The chemical problem at this site is that nonpolar and charged groups sit side by side. Leucine, alanine and proline share the surface with glutamate, aspartate and arginine, so a binder has to cover hydrocarbon while accommodating charges that are costly to take out of water.

The target is a putative GTP diphosphokinase from Pseudorhizobium: MNSDVAHAREIAEAALAGRVKKGGEPLLEHVARVAASVADEIEQIIAWLHDVPENAPEWTLERLHQEGFAPAVLAAVDALTRREGESHADLVRRAAANPLARKVKLADLRDNLATAERTGGDGEKYRNGLRLLEA

The starting design is a 70-residue minibinder that meets it with two helices: SNLTPKEQYEEATKEMSDKLTELAERDKAHPEKEEAQFGKNRREAEPYLDKFYAAQVGYVEALEEEARRQ

Computed backbone of the complex, before any changes:
């Protein structure tokens, strides 16, 4: 089974329904913008799924595997999902080491920074993340 | 190891897929699940995901090296 953008979107819609970010924006709005900002279909699939395991723990990597997503997708989603004991900087470095995850993390950080600036929030965490990706 | 980078990638891919299948089957056999169990499964999968990624990088590097020689 290949990985499909529509299938990833459907999973994200089901898994993240009703969840909101700080400031009240639906989490799905953020995820959709990130997916729209990357070019390749595999990157779009990863973008749709990138917040799923972290925010809906029942959507495990093994469950995503059973849905037919390719190993490269699963590894990239894992690289975008905080592991126990990791700081934000640790996660950014791990994502940076995986080229597909790096592209999605860059889009993710850019979207979060833009949102923070638009809503008067603190963007420093996201600026630091962007600096780490550029290092 | 006497495996080529491609063979290492194929082996790591199979091992990761087999492990994730195993975890999925284990979850079906124990439908009563706690959030802590999801974390334990993930920690068990992490070495396989890391091995897959390392093998993928090695294979891509081998392909790039071949292209440069042409």
């Amino acid at each position: 089974m290949n990985s499909d953008v529509a299938h990833a979107r459907e999973i994200a819609e089901a898994a993240l329904a009703g969840r909101v970010k700080k400031g009240g924006e639906p989490l799905l709005e953020h995820v959709a913008r990130v997916a729209a900002s990357v070019a390749d279909e595999i990157e779009q699939i990863i973008a749709w799924l990138h917040d799923v395991p972290e925010n809906a723990p029942e959507w495990t990597l093994e469950r995503l595997h059973q849905e037919g997503f390719a190993p490269a997708v699963l590894a990239a989603v894992d690289a975008l999902t905080r592991r126990e004991g990791e700081s934000h900087a640790d996660l950014v470095r791990r994502a940076a080491a995986n080229p597909l995850a790096r592209k999605v993390k860059l889009a993710d950080l850019r979207d979060n920074l833009a949102t923070a600036e638009r809503t008067g929030g603190d963007g420093e965490k996201y600026r630091n993340g962007l600096r780490l990706l550029e290092a | 190891s006497n495996l080529t980078p491609k063979e290492q990638y194929e082996e790591a891919t199979k091992e990761m897929s087999d492990k994730l299948t195993e975890l999925a089957e284990r979850d079906k056999a124990h439908p009563e699940k706690e959030e802590a169990q999801f974390g334990k499964n993930r920690r068990e999968a992490e070495p396989y995901l890391d091995k897959f990624y390392a093998a993928q990088v090695g294979y891509v590097e081998a392909l790039e090296e071949e292209a440069r020689r042409q």

All structures and binding changes here are computational predictions, and none has been confirmed by measurement. Each mutant is made from the best design so far and compared with it.

## Mutant 1: M16L

With M16L, the target is predicted to be held far more tightly. Binder position 16, in helix 1, rests against target P71 with either side chain. The less flexible leucine may fit the proline ring better, but the contacts don't explain so large a gain, and binder S17 and T21 even lose their hydrogen bonds to target H65. M16L is carried forward.

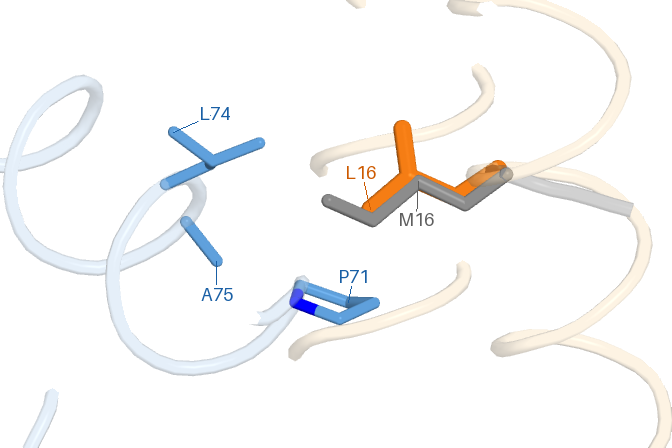
M16L near target P71, L74 and A75, with the old side chain gray, the new one orange and target residues blue. Each close-up shows one of several predicted models, with close polar atoms joined by dashes; only those that persist from model to model count as bonds in the text.

## Mutant 2: L16G

Binding-wise, L16G is predicted to be severely impaired. The model can no longer place the binder reliably. Glycine has no side chain to cover target P71 and also tends to destabilize helices, so either effect could be responsible. L16 stays.

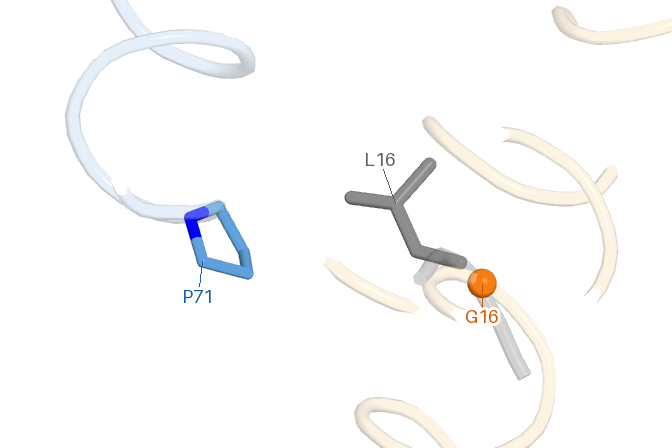
L16G overlaid on the earlier design's pose, beside target P71.

## Mutant 3: R42D

In the R42D mutant, predicted recognition of the target is far poorer. In the best design so far, this helix 2 arginine lies against target L61. Aspartate touches target T60 and L61 and hydrogen-bonds to the L61 backbone, but brings its negative charge close to target E62. Repulsion plausibly outweighs the new bond. Binder E35 also loses contact with target P57, and R42 is kept.

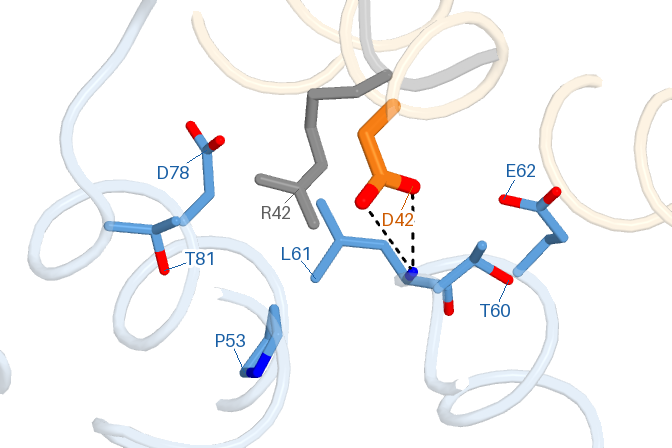
R42D among target T60, L61, E62, D78 and T81.

## Mutant 4: L20K/N41R

L20K/N41R behaves in the model as a badly compromised binder. Beforehand, L20 in binder helix 1 covers target L61, E62 and H65, while N41 in helix 2 hydrogen-bonds to that same glutamate. Afterwards no dependable complex emerges. Burying a lysine or crowding in an arginine could each be costly, and their effects can't be separated. Both are dropped.

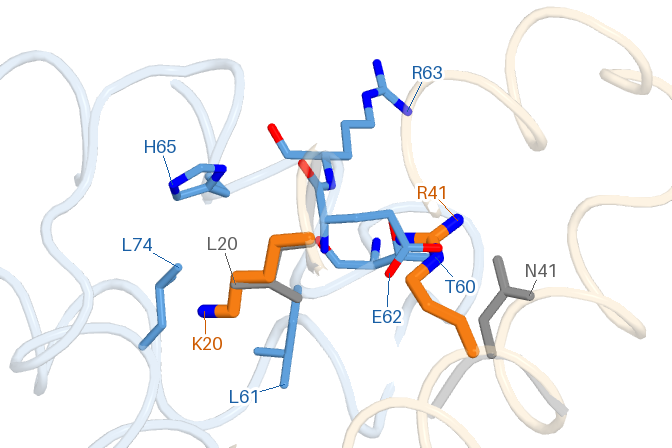
L20K/N41R superimposed on the earlier pose, with target L61, E62 and H65.

## Mutant 5: E46S/F52D

Binding after E46S/F52D is expected to be much weaker. These helix 2 replacements remove a salt bridge to target R83 and an aromatic ring lying across target P71, A72 and A75, and the binder's placement becomes uncertain. A carboxylate facing that nonpolar patch is the likelier problem, though F52D isn't tested alone. Neither is kept.

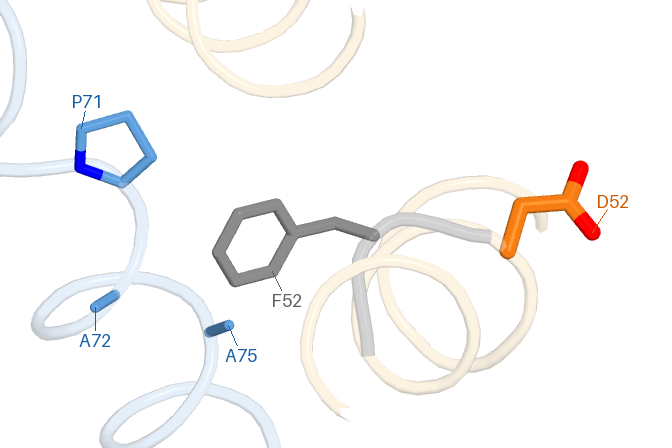
F52D laid onto the earlier pose, facing target P71, A72 and A75.

## Mutant 6: F38R/E46I

With F38R/E46I, the model has the target held more tightly. In binder helix 2, R38 takes over phenylalanine's contacts with target P57, E58 and T60, while I46 still touches target R83 but gives up the salt bridge. Arginine may suit the acidic surroundings of target E58, and isoleucine the hydrocarbon stem of R83. The credit belongs to the pair, and both are carried forward.

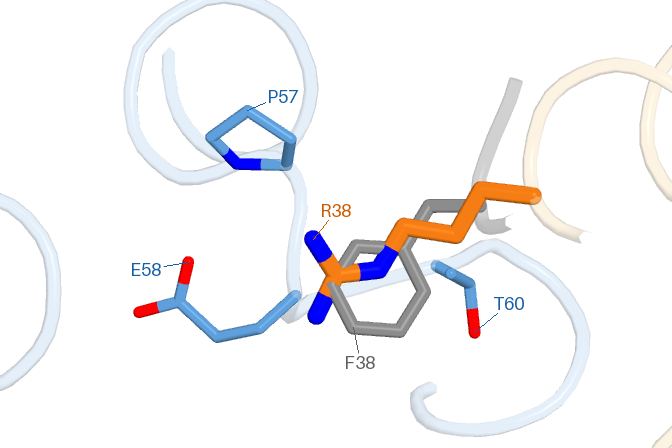
F38R alongside target P57, E58 and T60.

## Mutant 7: L49G

In predicted binding, L49G is greatly impaired. Binder L49, in helix 2, spans target L61, A75 and D78, and without it the model finds no convincing arrangement. Glycine probably leaves a hole in the middle of the interface and may loosen the helix too. L49 stays.

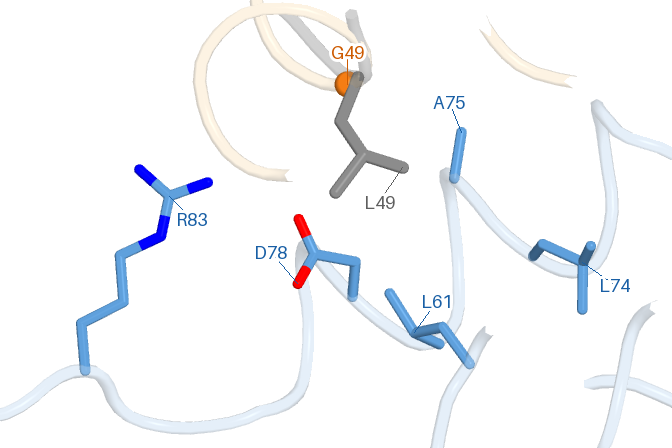
L49G overlaid on the earlier pose, near target L61, A75 and D78.

## Mutant 8: D50W

In the D50W mutant, computed recognition is poorer. The helix 2 aspartate forms a salt bridge with target R83, despite sitting near the like-charged target D78. Tryptophan only grazes target R83 and R94. Losing the ion pair seems to cost more than is recovered by relieving repulsion or by a new contact between binder V57 and target P99. D50 is retained.

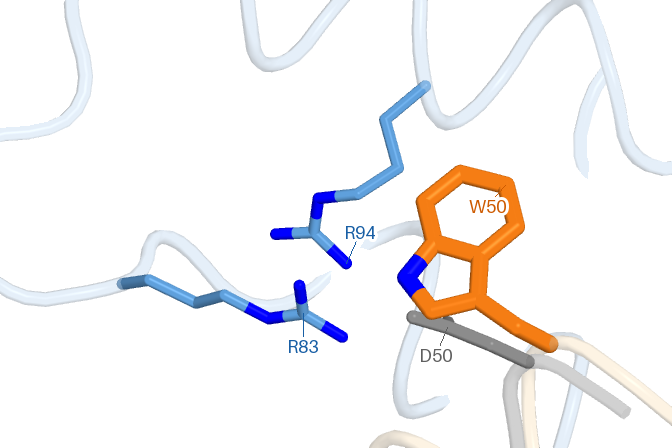
D50W beside target R83 and R94.

## Mutant 9: R38K/Y53L

R38K/Y53L is modelled as roughly equivalent to the best design so far. Binder K38 keeps target P57 and T60 but loses E58. Further along helix 2, L53 still touches target A97 and N98, without tyrosine's hydrogen bonds to their backbone, and binder Q56 now reaches target P99. The changes may be minor or may cancel. Neither replacement is adopted.

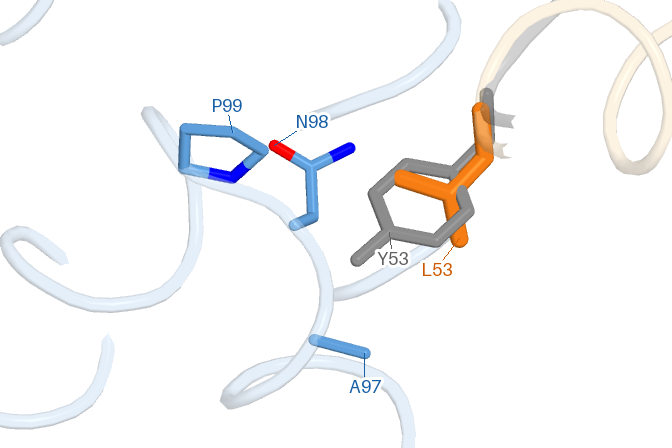
Y53L next to target A97, N98 and P99.

## Mutant 10: L20H/I46E

Predicted binding after L20H/I46E is much weaker. Binder L20 had rested on target L61, E62 and H65, and binder I46 on target R83, but the mutant has no trustworthy docked position. Earlier designs accommodate E46, so suspicion falls on the more polar histidine at 20, although it isn't isolated here. Both are discarded.

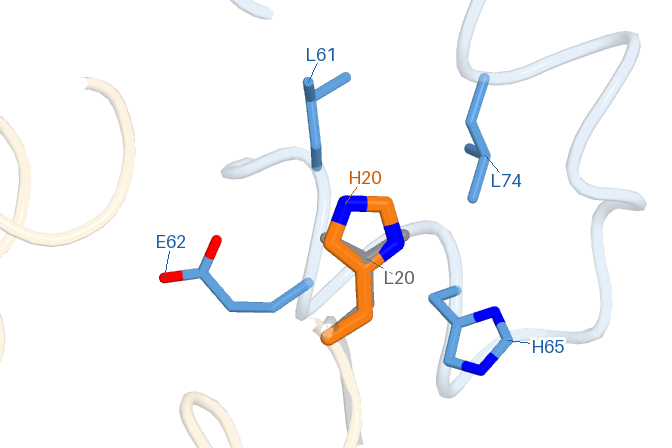
L20H superimposed on the earlier pose, with target L61, E62, H65 and L74.

## Mutant 11: N41Y

Should N41Y be adopted, the target is expected to be held far more weakly. Asparagine's hydrogen bond to target E62 disappears, and tyrosine finds no consistent partner. Binder R42 also loses its salt bridge to target D78, and binder R38 its contact with target E58, suggesting that the bulky ring disturbs this stretch of helix 2. N41 stays.

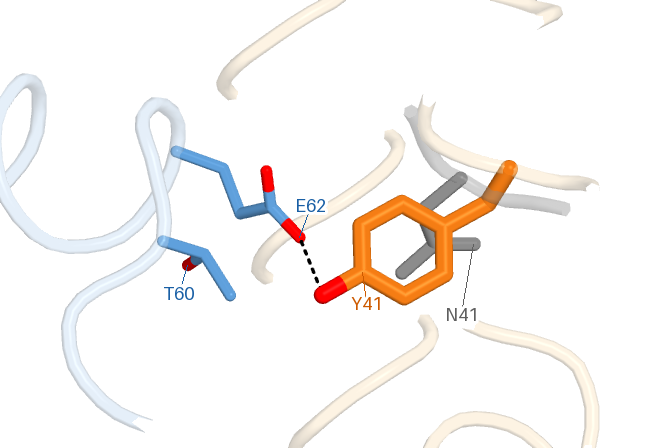
N41Y near target T60 and E62.

## Mutant 12: S17Q

Binding-wise, S17Q is predicted to be essentially unchanged. This helix 1 position keeps its backbone hydrogen bond with target H65, and glutamine adds packing against target H65 and P71. The extra contact may only repay the cost of ordering a longer side chain. S17 is kept.

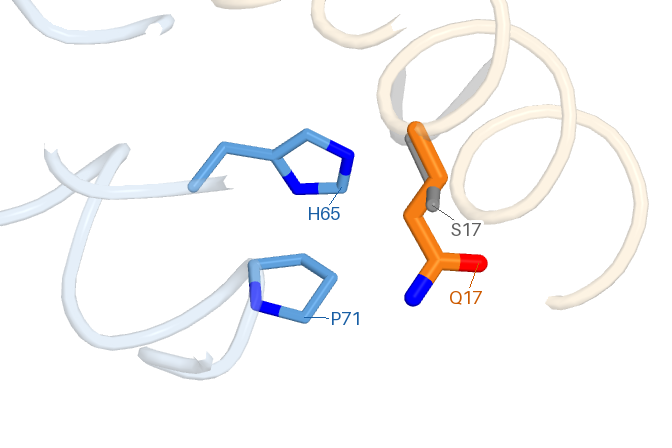
S17Q beside target H65 and P71.

## Mutant 13: Y53T

In the Y53T mutant, predicted recognition improves. Tyrosine hydrogen-bonds to the backbone of target A97 and N98, whereas threonine touches and hydrogen-bonds to N98 alone. Binder Q56 and V57 both settle against target P99. A small polar residue may let helix 2 approach this loop while keeping a bond that leucine's side chain cannot make. Y53T is carried forward.

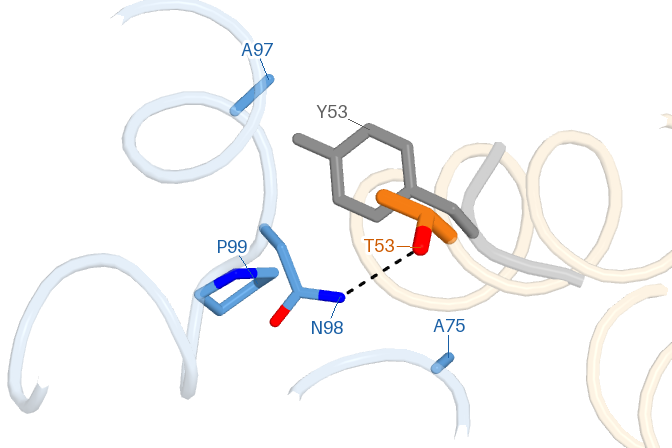
Y53T with target A75, A97, N98 and P99.

## Mutant 14: L20F

L20F behaves computationally much like the best design so far. Phenylalanine keeps leucine's contacts with target L61, E62 and H65 and extends to L74. In exchange, binder A24 loses target E62 and binder L49 loses target L61. The site apparently accepts a larger nonpolar group without rewarding it, so L20 stays.

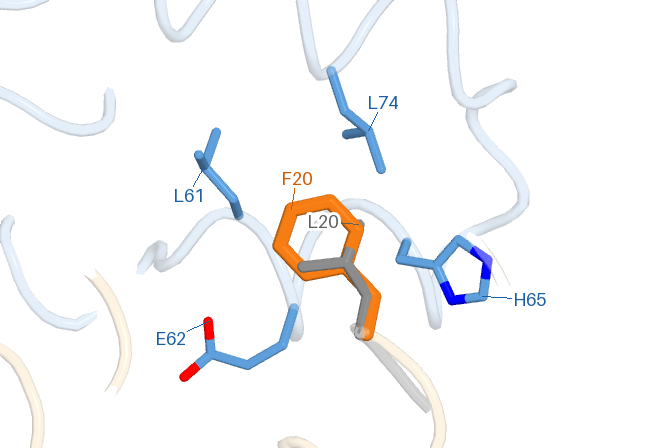
L20F among target L61, E62, H65 and L74.

## Mutant 15: L23K/R42N

Binding after L23K/R42N is predicted to be weaker. In binder helix 1, K23 adds a salt bridge to target E62, which leucine merely touched. Binder N42, however, only brushes target L61 and D78, giving up arginine's salt bridge to D78 and hydrogen bond to the target T81 backbone. Binder R38 also loses target T60. The losses probably outweigh the new ion pair, and neither replacement is kept.

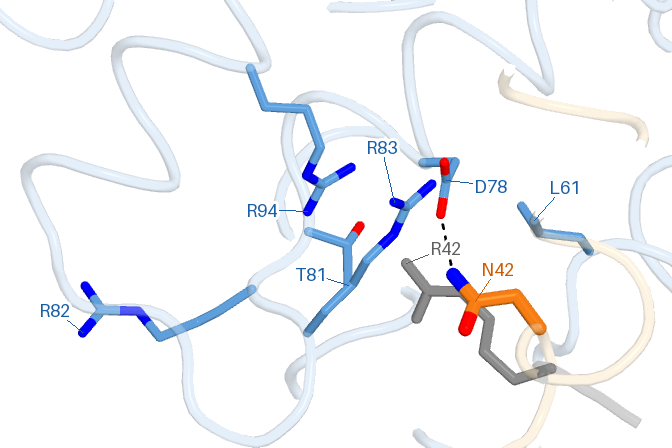
R42N near target L61, D78, T81 and R83.

## Mutant 16: I46T/L49F

With I46T/L49F, the target is expected to be held about equally tightly. Binder T46 still touches target R83, and binder F49 adds target L74 to leucine's contacts. Hydrogen bonds appear elsewhere, to target H65 and the D78 backbone, but binder L20 loses target L61. As with L20F, enlarging one core residue seems to displace its neighbour. The pair is not adopted.

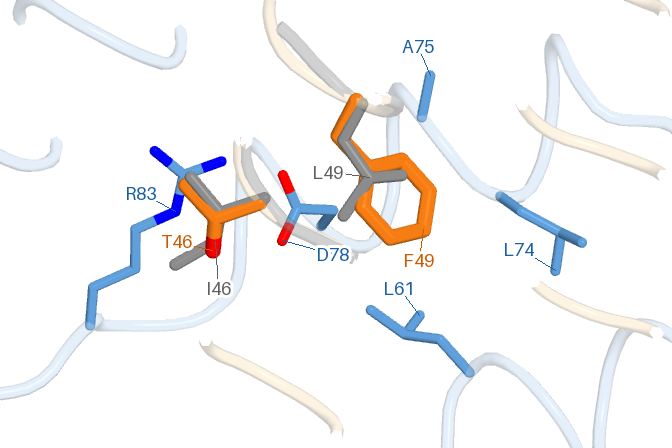
I46T/L49F facing target L61, L74, A75, D78 and R83.

## Mutant 17: Q56R

In modelled binding, Q56R is about unchanged. This helix 2 side chain moves from target P99 to A72, with some reshuffling of hydrogen bonds around target H65. It looks like an even trade, and Q56 stays.

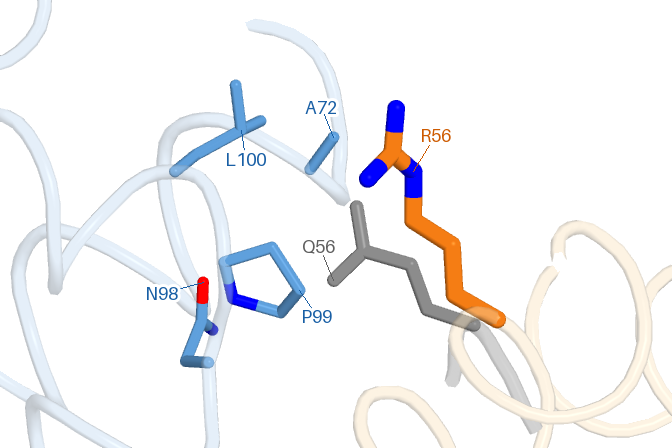
Q56R with target A72, N98, P99 and L100.

## Mutant 18: N41H

In the N41H mutant, predicted recognition roughly equals that of the best design so far. Histidine makes only glancing contact with target E62, where asparagine formed a hydrogen bond. That bond therefore looks dispensable, which points to bulk as the trouble with N41Y. N41 is retained.

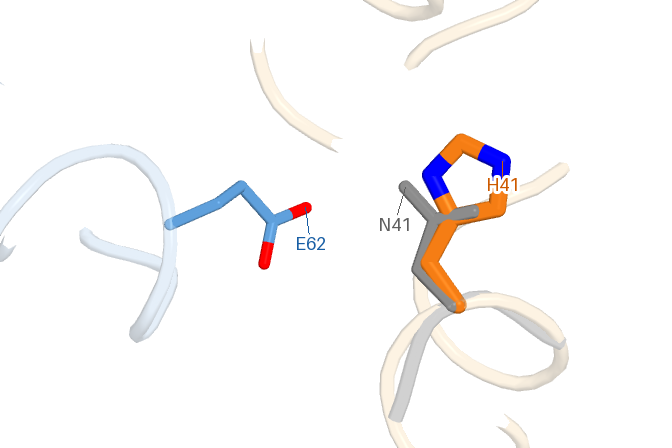
N41H beside target E62.

## What this target wants

The best design overall carries M16L/F38R/E46I/Y53T and is predicted to bind far better than the start: SNLTPKEQYEEATKELSDKLTELAERDKAHPEKEEAQRGKNRREAIPYLDKFTAAQVGYVEALEEEARRQ

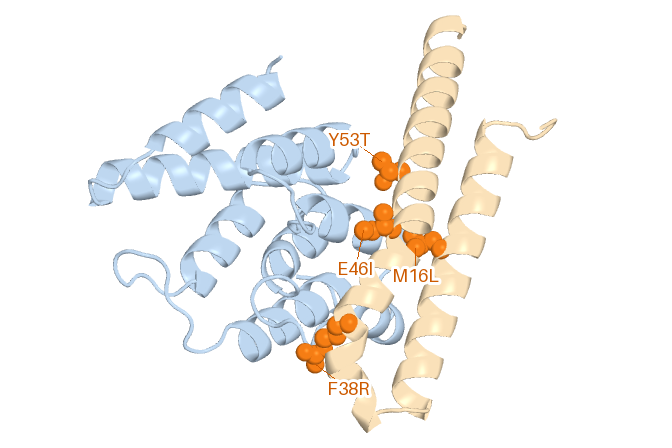
The final complex, with the target pale blue, the binder pale orange and side chains that differ from the start as orange spheres.

The predictions favor a nonpolar core at binder positions 16, 20, 49 and 52, covering target L61, P71 and A75. Leucine is the best residue tried at 16. Leucine suffices at 20 and 49, where phenylalanine also appears tolerated, and phenylalanine remains the choice at 52.

Around that core, they favor binder R42 facing target D78, binder D50 facing target R83, and a small hydrogen-bonding threonine at 53 beside target N98. Binder R38 and I46 help as a pair, and position 41 accepts asparagine or histidine.

In the binder, the predictions argue against glycine at 16 or 49, aspartate at 42, tyrosine at 41 and tryptophan at 50. Polar or charged residues at 20 and 52 also look unfavorable, though that evidence comes only from double mutants.